# A nanobody against a Planosporangium DUF2267 protein

The starting design was a nanobody (VHH) set against a largely helical surface of a DUF2267 domain-containing protein from Planosporangium. All structures and changes in binding described here were computed, not measured.

Target: MEYSEFLDRVSARARLSPELAERLTRAVLRTLAERIDSGEADDLAGYLPEQVRGYLVKDRISAEGFTLPEFVRRVQLRAEVDPVRAENAVRAVLSVLHDAVEEAEWAELMAQLSLDFRGLFEAAPGSGPGGPSAPPGSR

Starting design: QVQLVESGGGLVQPGGRLRLSCAASGFTFSAALMQWYRQSPGTERELVAAITSVKLRIDYGDSVKGRFTISRDNAKTTVYLEMNSLKPEDTATYYCSAFYGRSMYWGRGTQVTVSS

This is the structural model for those sequences.
């Protein structure tokens, strides 16, 4: 995926100006680099345009084990935006990452993130047995 | 269409063991995060165990660490949960789950009851 397409998708999905989309992309990817280990960061960087790879550079090998609220807080502080805009940017950037990576790599990334990150992608009610809504026995 | 079919649940005495299986179809199993969840009446659903496909990262709920073991067989598109040293508090409906794409998929569940 080319850099301009990456940012255009982030801008569209987060409903941001191009300048703010770039700033929030940088903030999300730098925060992601802290949240995942160096092996995962290196794997993801291989799927990304060169202009954003530097945001996944880590200072240390290990991951910090923080949850989604802390992730959003770090993005908010780095980008100097409100929490709602920060969360929307996290959702948008992760969704564009999914477009850029192979499905198995996406599963590895999402497995390393805490379970609450999966809630960012709340789907419409499920369309079949075992759909994305609730399991049959959850009433 | 995605299907997840659990089996192996039942009634067991405290200290006993069970092995759950989940047969999966309708998606690229080797690209999915496979999981076990459980739920008792009146409680929130909780993660029991999760396993990835390529790097085989494994995560366990705190209350089952050291007693339960998750594994997967990509050739058989099946995920397993070995449950040892079962306690009455493990009594729940156990659900197989897959995270694939951006969605969680769920089986119908299998009942595990630990009672003397």
């Amino acid at each position: 995926m080319e850099y301009s397409e990456f940012l255009d998708r982030v801008s569209a999905r987060a409903r941001l100006s191009p300048e703010l989309a770039e700033r929030l992309t940088r903030a999300v990817l730098r925060t992601l680099a802290e949240r995942i280990d160096s092996g995962e960061a290196d794997d993801l960087a291989g799927y990304l345009p060169e202009q954003v790879r530097g945001y996944l550079v880590k200072d240390r090998i290990s991951a910090e084990g923080f949850t989604l609220p802390e992730f959003v807080r770090r993005v908010q502080l780095r980008a100097e935006v409100d929490p709602v805009r920060a969360e929307n940017a996290v959702r948008a950037v992760l969704s564009v990452l999914h477009d850029a990576v192979e499905e198995a790599e996406w599963a590895e990334l999402m497995a390393q993130l805490s379970l609450d990150f999966r809630g960012l992608f709340e789907a419409a009610p499920g369309s079949g047995p075992g759909g994305p809504s609730a399991p049959p026995g959850s009433r | 269409q995605v299907q997840l079919v659990e089996s192996g649940g039942g009634l067991v005495q405290p200290g006993g063991r069970l092995r759950l299986s989940c047969a999966a179809s309708g998606f690229t199993f080797s690209a999915a995060l496979m999981q076990w969840y459980r739920q008792s009446p009146g409680t929130e659903r909780e993660l029991v165990a999760a396993i990835t496909s390529v790097k085989l990262r494994i995560d366990y709920g705190d209350s089952v660490k050291g007693r339960f073991t998750i594994s997967r067989d990509n050739a058989k598109t099946t995920v397993y949960l070995e449950m040892n040293s079962l306690k009455p508090e493990d009594t729940a409906t156990y659900y197989c789950s897959a995270f694939y794409g951006r969605s969680m998929y769920w089986g119908r569940g299998t009942q595990v009851t630990v009672s003397s």

The binder's CDR2 faced an acidic patch formed by target Asp37, Glu40, Asp43 and Glu108. CDR3 reached across target residues from Ser95 to Phe121, while CDR1 met target Glu103, Ala104, Ala111 and Arg118. Numbering is sequential along each chain rather than by an antibody scheme, and substitutions always refer to the binder.

## p.Lys55Asn + p.Arg102Asn

Lys55 in CDR2 formed salt bridges with target Glu40 and Asp43. Arg102 in CDR3 paired with target Asp99 and lay against target Ser95, His98 and Phe121. Relative to the starting design, predicted binding deteriorated sharply. No reliable binding mode emerged. Short, neutral asparagine cannot form salt bridges, but the two substitutions' effects could not be separated.

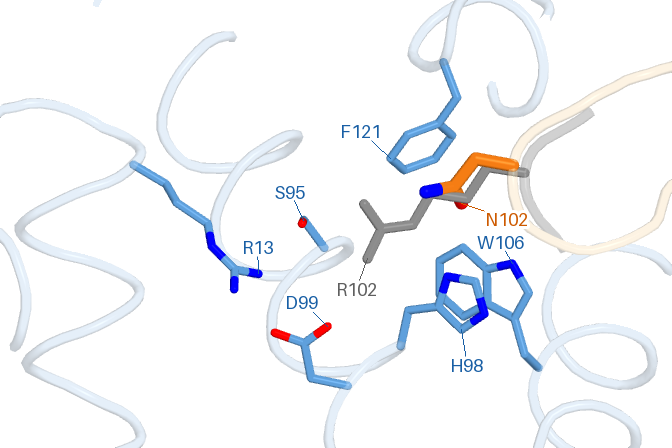
The p.Arg102Asn site, with the old side chain in gray, the new in orange, and target residues including Ser95, His98, Asp99 and Phe121 in blue. In every panel, a dashed line is a polar contact in that particular model; a bond that most other predictions lack is treated as absent in the text.

## p.Tyr100Ser

Tyr100 in CDR3 rested against target Glu103. With serine there, the binder was predicted to bind much less tightly. Its placement became uncertain, suggesting that the broad ring supplied a surface that a small hydroxyl side chain could not.

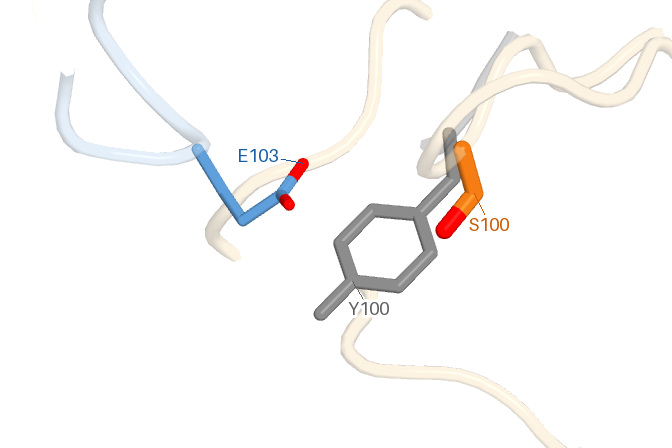
The p.Tyr100Ser site beside target Glu103.

## p.Lys55Tyr + p.Tyr105Ser

Lys55 engaged the acidic patch, and Tyr105 in CDR3 touched target Gly130. This mutant was predicted to be an inferior binder to the starting design. Tyr55 hydrogen-bonded to target Asp43 and Glu105 and kept the contacts with target Glu108. Ser105 found no lasting partner, and binder Phe99 lost touch with target Trp106. Neutral hydrogen bonds may have compensated poorly for salt bridges, although either substitution could have been responsible.

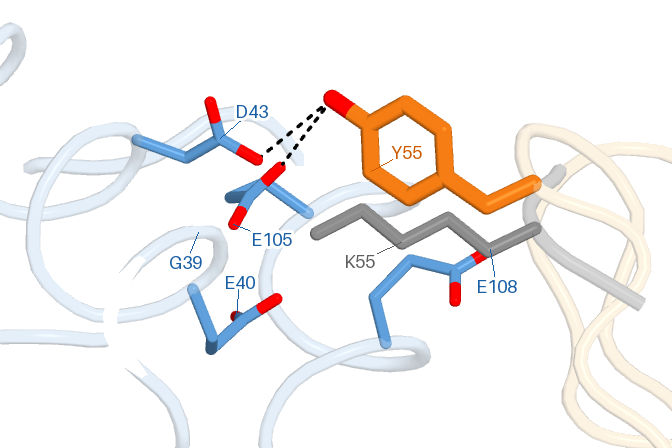
The p.Lys55Tyr site with target Glu40, Asp43, Glu105 and Glu108.

## p.Phe99Ala

Phe99 in CDR3 nestled against target Trp106, Met110 and Arg118. Judged against the starting design, the alanine mutant's predicted hold was far looser. It could not be placed with confidence, probably because a methyl group left this largely nonpolar site unfilled.

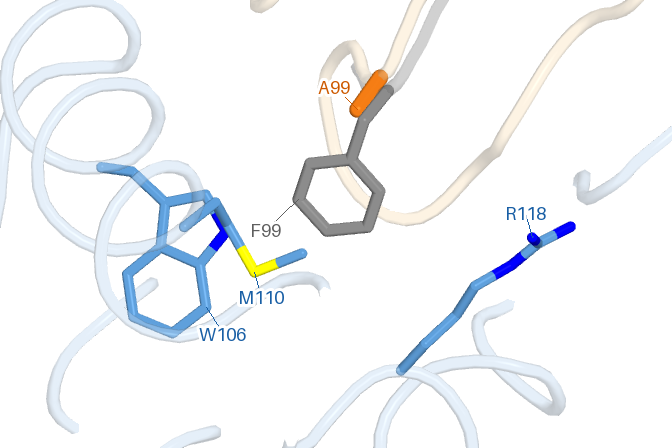
The p.Phe99Ala site with target Trp106, Met110 and Arg118.

## p.Phe99Val

Here the same ring, with its contacts to target Trp106, Met110 and Arg118, gave way to valine. The substitution was predicted to be strongly affinity-lowering. Again no dependable arrangement emerged. Hydrophobicity alone seemed insufficient, since valine lacks the reach and flat face of phenylalanine.

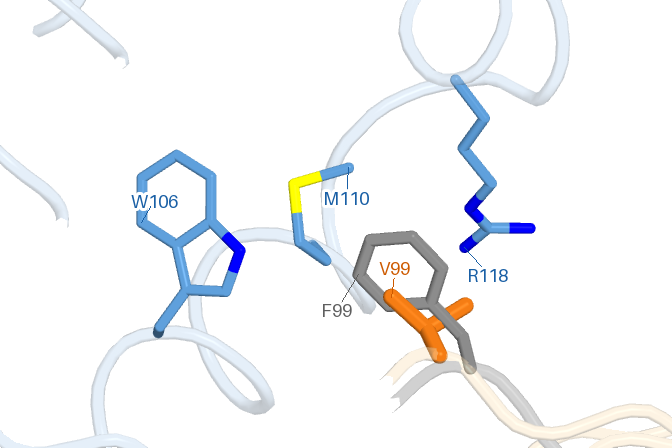
The p.Phe99Val site with target Trp106, Met110 and Arg118.

## p.Arg102Leu

Besides its salt bridge to target Asp99, Arg102 hydrogen-bonded to target His98 and the Ser95 backbone, and sat near the like charge of target Arg13. With leucine, predicted binding improved, and this mutant became the best design so far. Leu102 gave up the polar bonds but fitted against target Ser95, His98, Phe121 and, newly, Trp106. Binder Leu33 also gained contact with target Arg118, and binder Tyr95 with target Pro136. Nonpolar packing and relief from charge repulsion probably outweighed the lost bonds.

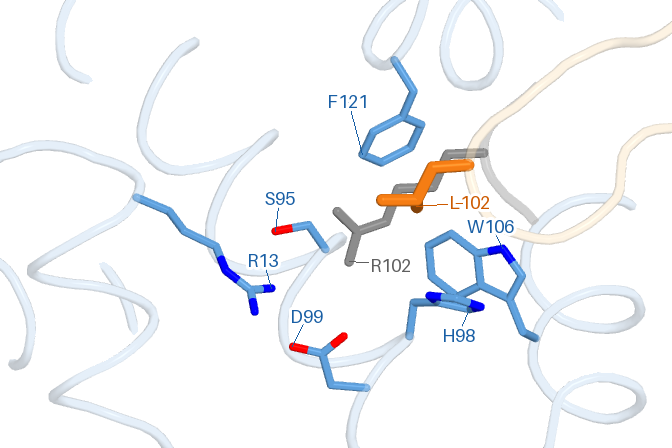
The p.Arg102Leu site with target Arg13, Ser95, His98, Asp99, Trp106 and Phe121.

## p.Gly101Arg + p.Leu102Phe

The backbone of Gly101 in CDR3 hydrogen-bonded to target Glu103 and Trp106, next to the partly aromatic site holding Leu102. This mutant was predicted to bind much less tightly than the p.Arg102Leu design. Arg101 kept the backbone bonds and touched target His98, while Phe102 retained leucine's partners. Binder Ala31 lost target Ala104, and binder Leu47 gained target Leu115. Added bulk may have strained the loop, but the contacts offered no clear explanation.

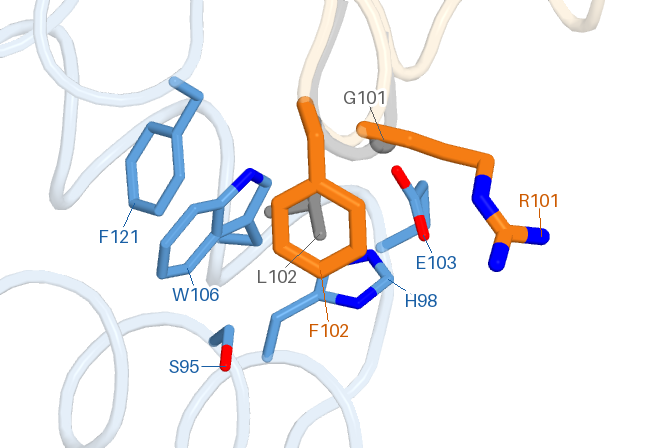
The p.Gly101Arg and p.Leu102Phe sites with target Ser95, His98, Glu103, Trp106 and Phe121.

## p.Arg57Lys + p.Phe99His

In the best design so far, Arg57 in CDR2 paired with target Asp37 and lay along target Ala111 and Gln112, while Phe99 met target Trp106, Met110 and Arg118. The mutant was predicted to be a far inferior binder. Its position on the target was unresolved. Lysine preserved charge and histidine an aromatic ring, so the shorter reach of one or the greater polarity of the other may have mattered.

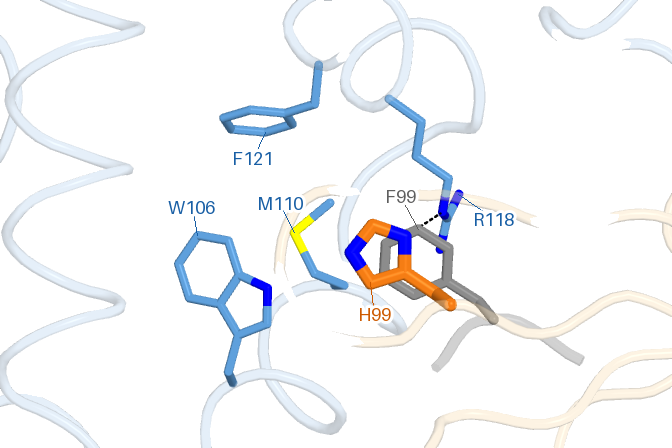
The p.Phe99His site with target Trp106, Met110, Arg118 and Phe121.

## p.Tyr100Gln

Tyr100 still leaned on target Glu103. Judged against the best design so far, the glutamine mutant's computed hold was much looser. Gln100 only grazed that glutamate. Together with the serine result, this suggested that the ring mattered more than the ability to form hydrogen bonds.

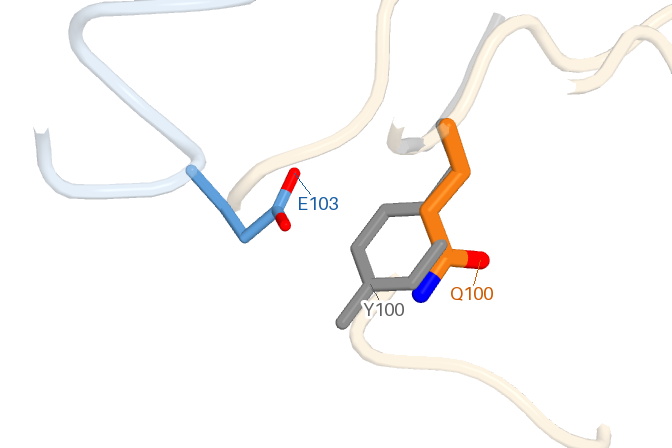
The p.Tyr100Gln site beside target Glu103.

## p.Leu56Gln + p.Gly101Arg

Leu56 in CDR2 only brushed target Glu108, and Gly101 made its backbone bonds to target Glu103 and Trp106. The pair was predicted to be strongly affinity-lowering. Gln56 remained peripheral, while Arg101 kept those bonds and lay against target His98 and Glu103. The contacts did not explain the loss. Its recurrence with Arg101 hinted that the loop needed glycine's conformational freedom, though that substitution was never tested alone.

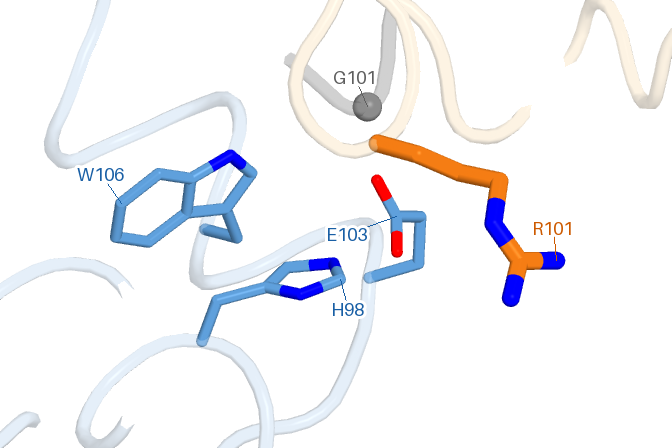
The p.Gly101Arg site with target His98, Glu103 and Trp106.

## p.Thr52Pro

Thr52 in CDR2 touched and hydrogen-bonded to target Glu108. Relative to the best design so far, predicted binding deteriorated greatly with proline. No convincing complex was obtained. Proline has neither a hydroxyl nor a backbone NH to donate, and its ring may also have distorted CDR2.

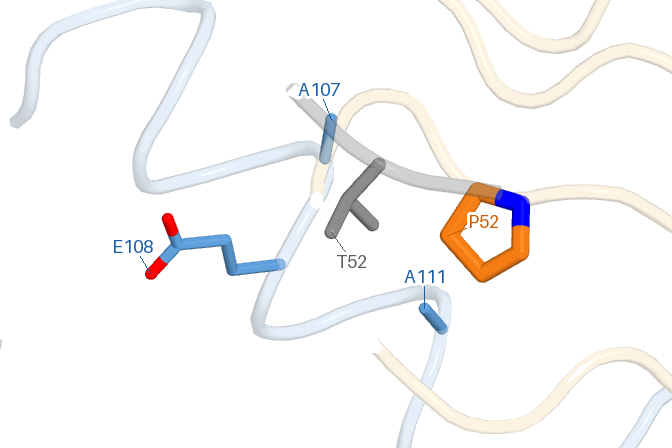
The p.Thr52Pro site with target Ala107, Glu108 and Ala111.

## p.Leu33Arg + p.Phe99His

Leu33 in CDR1 contacted target Ala111 and Arg118, the latter shared with Phe99. With both substitutions, the binder was expected to bind far less tightly. Its docking was uncertain. Arg33 may have been repelled by target Arg118, and His99 may have been too polar beside target Met110, but neither effect was isolated.

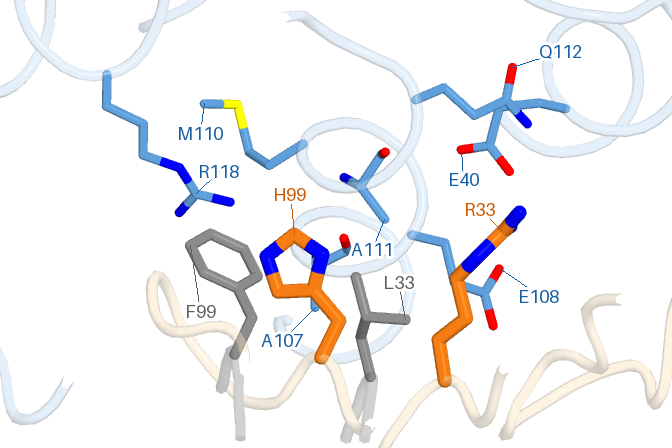
The p.Leu33Arg and p.Phe99His sites with target residues including Glu108, Met110, Ala111 and Arg118.

## p.Val54His + p.Ser103Met

Val54 in CDR2 made a backbone hydrogen bond to target Glu108, and Ser103 in CDR3 had no persistent partner. This mutant was predicted to be a superior binder, and it replaced the p.Arg102Leu design as the best design so far. His54 kept the bond and settled against target Ala104 and Glu108, while Met103 reached target Glu122. The binder shifted, bringing its Leu47 onto target Leu115 and its Tyr95 away from target Pro136. Both larger side chains plausibly covered unused surface, though their individual contributions remained unknown.

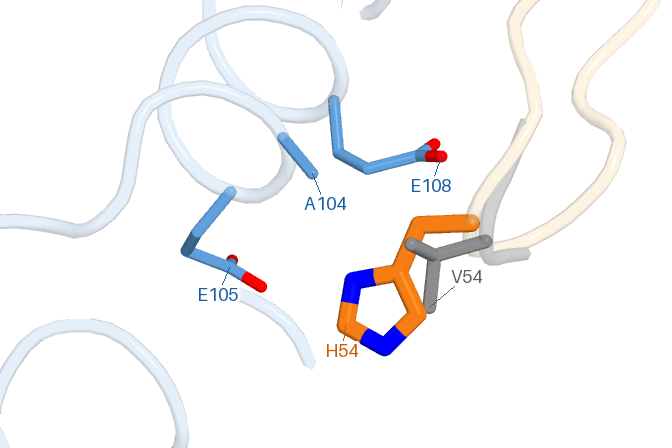
The p.Val54His site with target Ala104, Glu105 and Glu108.

## p.Leu102Glu + p.Tyr105Ile

Leu102 sat among target Ser95, His98, Trp106 and Phe121, and Tyr105 now rested on target Pro135. Judged against the best design so far, the mutant's predicted hold was far looser. Glu102 hydrogen-bonded to target Ser95 and His98 but lost target Trp106, and Ile105 made no sustained contact. Both the cost of partly burying a carboxylate and the missing ring could have contributed.

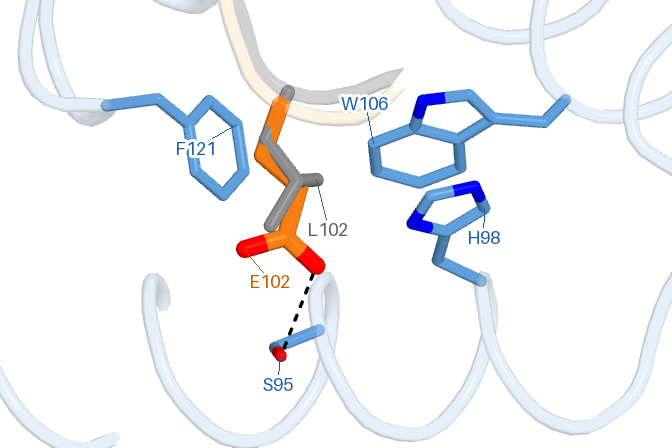
The p.Leu102Glu site with target Ser95, His98, Trp106 and Phe121.

## p.Ala50Tyr + p.Tyr105Phe

Ala50 in CDR2 lay just within reach of target Arg118, and Tyr105 met target Pro135. The combination was computed to be strongly affinity-lowering. Tyr50 contacted target Ala111 and hydrogen-bonded to its backbone, whereas Phe105 merely skimmed target Pro132. The binder moved, and its Arg57 regained a salt bridge with target Asp37. Bulk at position 50 may have forced a poorer overall fit, although the lost hydroxyl at 105 could also have counted.

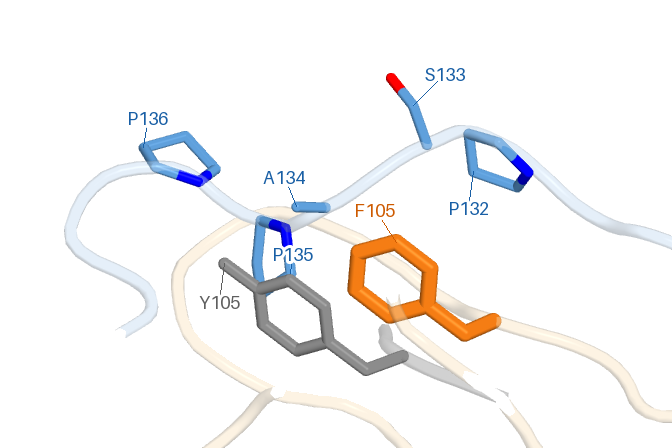
The p.Tyr105Phe site beside the target loop from Pro132 to Pro136.

## p.Ala31Lys + p.Tyr100Ala

Ala31 in CDR1 sat against target Glu103 and Ala104, and Tyr100 also touched that glutamate. Relative to the best design so far, predicted binding deteriorated severely. No trustworthy binding mode remained. Losing the ring may have sufficed, as the other position 100 mutants suggested, so the effect of lysine could not be judged.

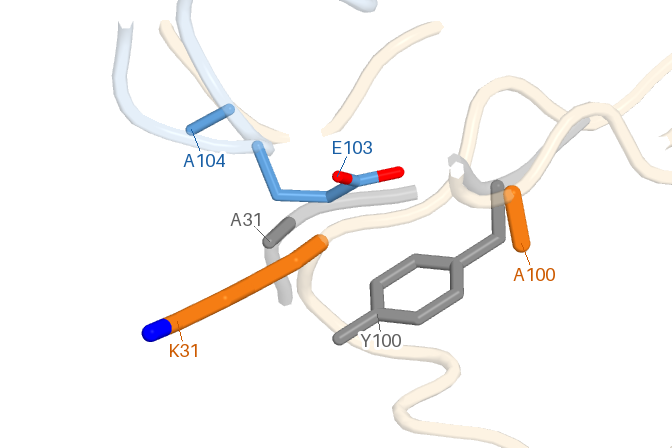
The p.Ala31Lys and p.Tyr100Ala sites with target Glu103 and Ala104.

## What the target wants from a binder

The best design overall carried p.Val54His + p.Arg102Leu + p.Ser103Met. It was predicted to bind far better than the starting design, with a confidently modelled interface.

Final design: QVQLVESGGGLVQPGGRLRLSCAASGFTFSAALMQWYRQSPGTERELVAAITSHKLRIDYGDSVKGRFTISRDNAKTTVYLEMNSLKPEDTATYYCSAFYGLMMYWGRGTQVTVSS

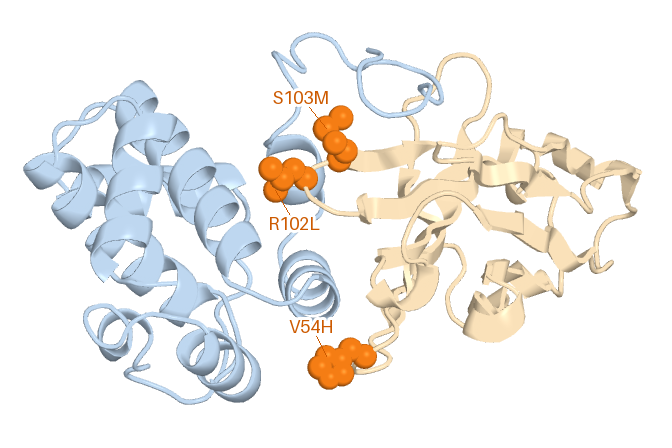
The final complex, with the target in pale blue, the binder in pale orange and the substituted side chains as orange spheres.

The predictions favored an interface centered on CDR3. There the binder needed phenylalanine at 99 against target Trp106, Met110 and Arg118, tyrosine at 100 over target Glu103, and nonpolar leucine at 102 beside target His98, Trp106 and Phe121. In CDR2 they favored Thr52 as a hydrogen-bond donor to target Glu108. His54 and Met103 were favored as a pair that extended the contact surface.

Evidence from combined substitutions also supported, less firmly, keeping the binder's positive Lys55 at the acidic patch, nonpolar Leu33, small Ala50 and Gly101, and Tyr105 near the target's proline-rich loop. The models argued against smaller side chains at 99 or 100, proline at 52 and, more tentatively, charge at 102. New polar bonds were no assurance of better predicted binding, which seemed to depend more on keeping the aromatic core intact and fitting the surface around it.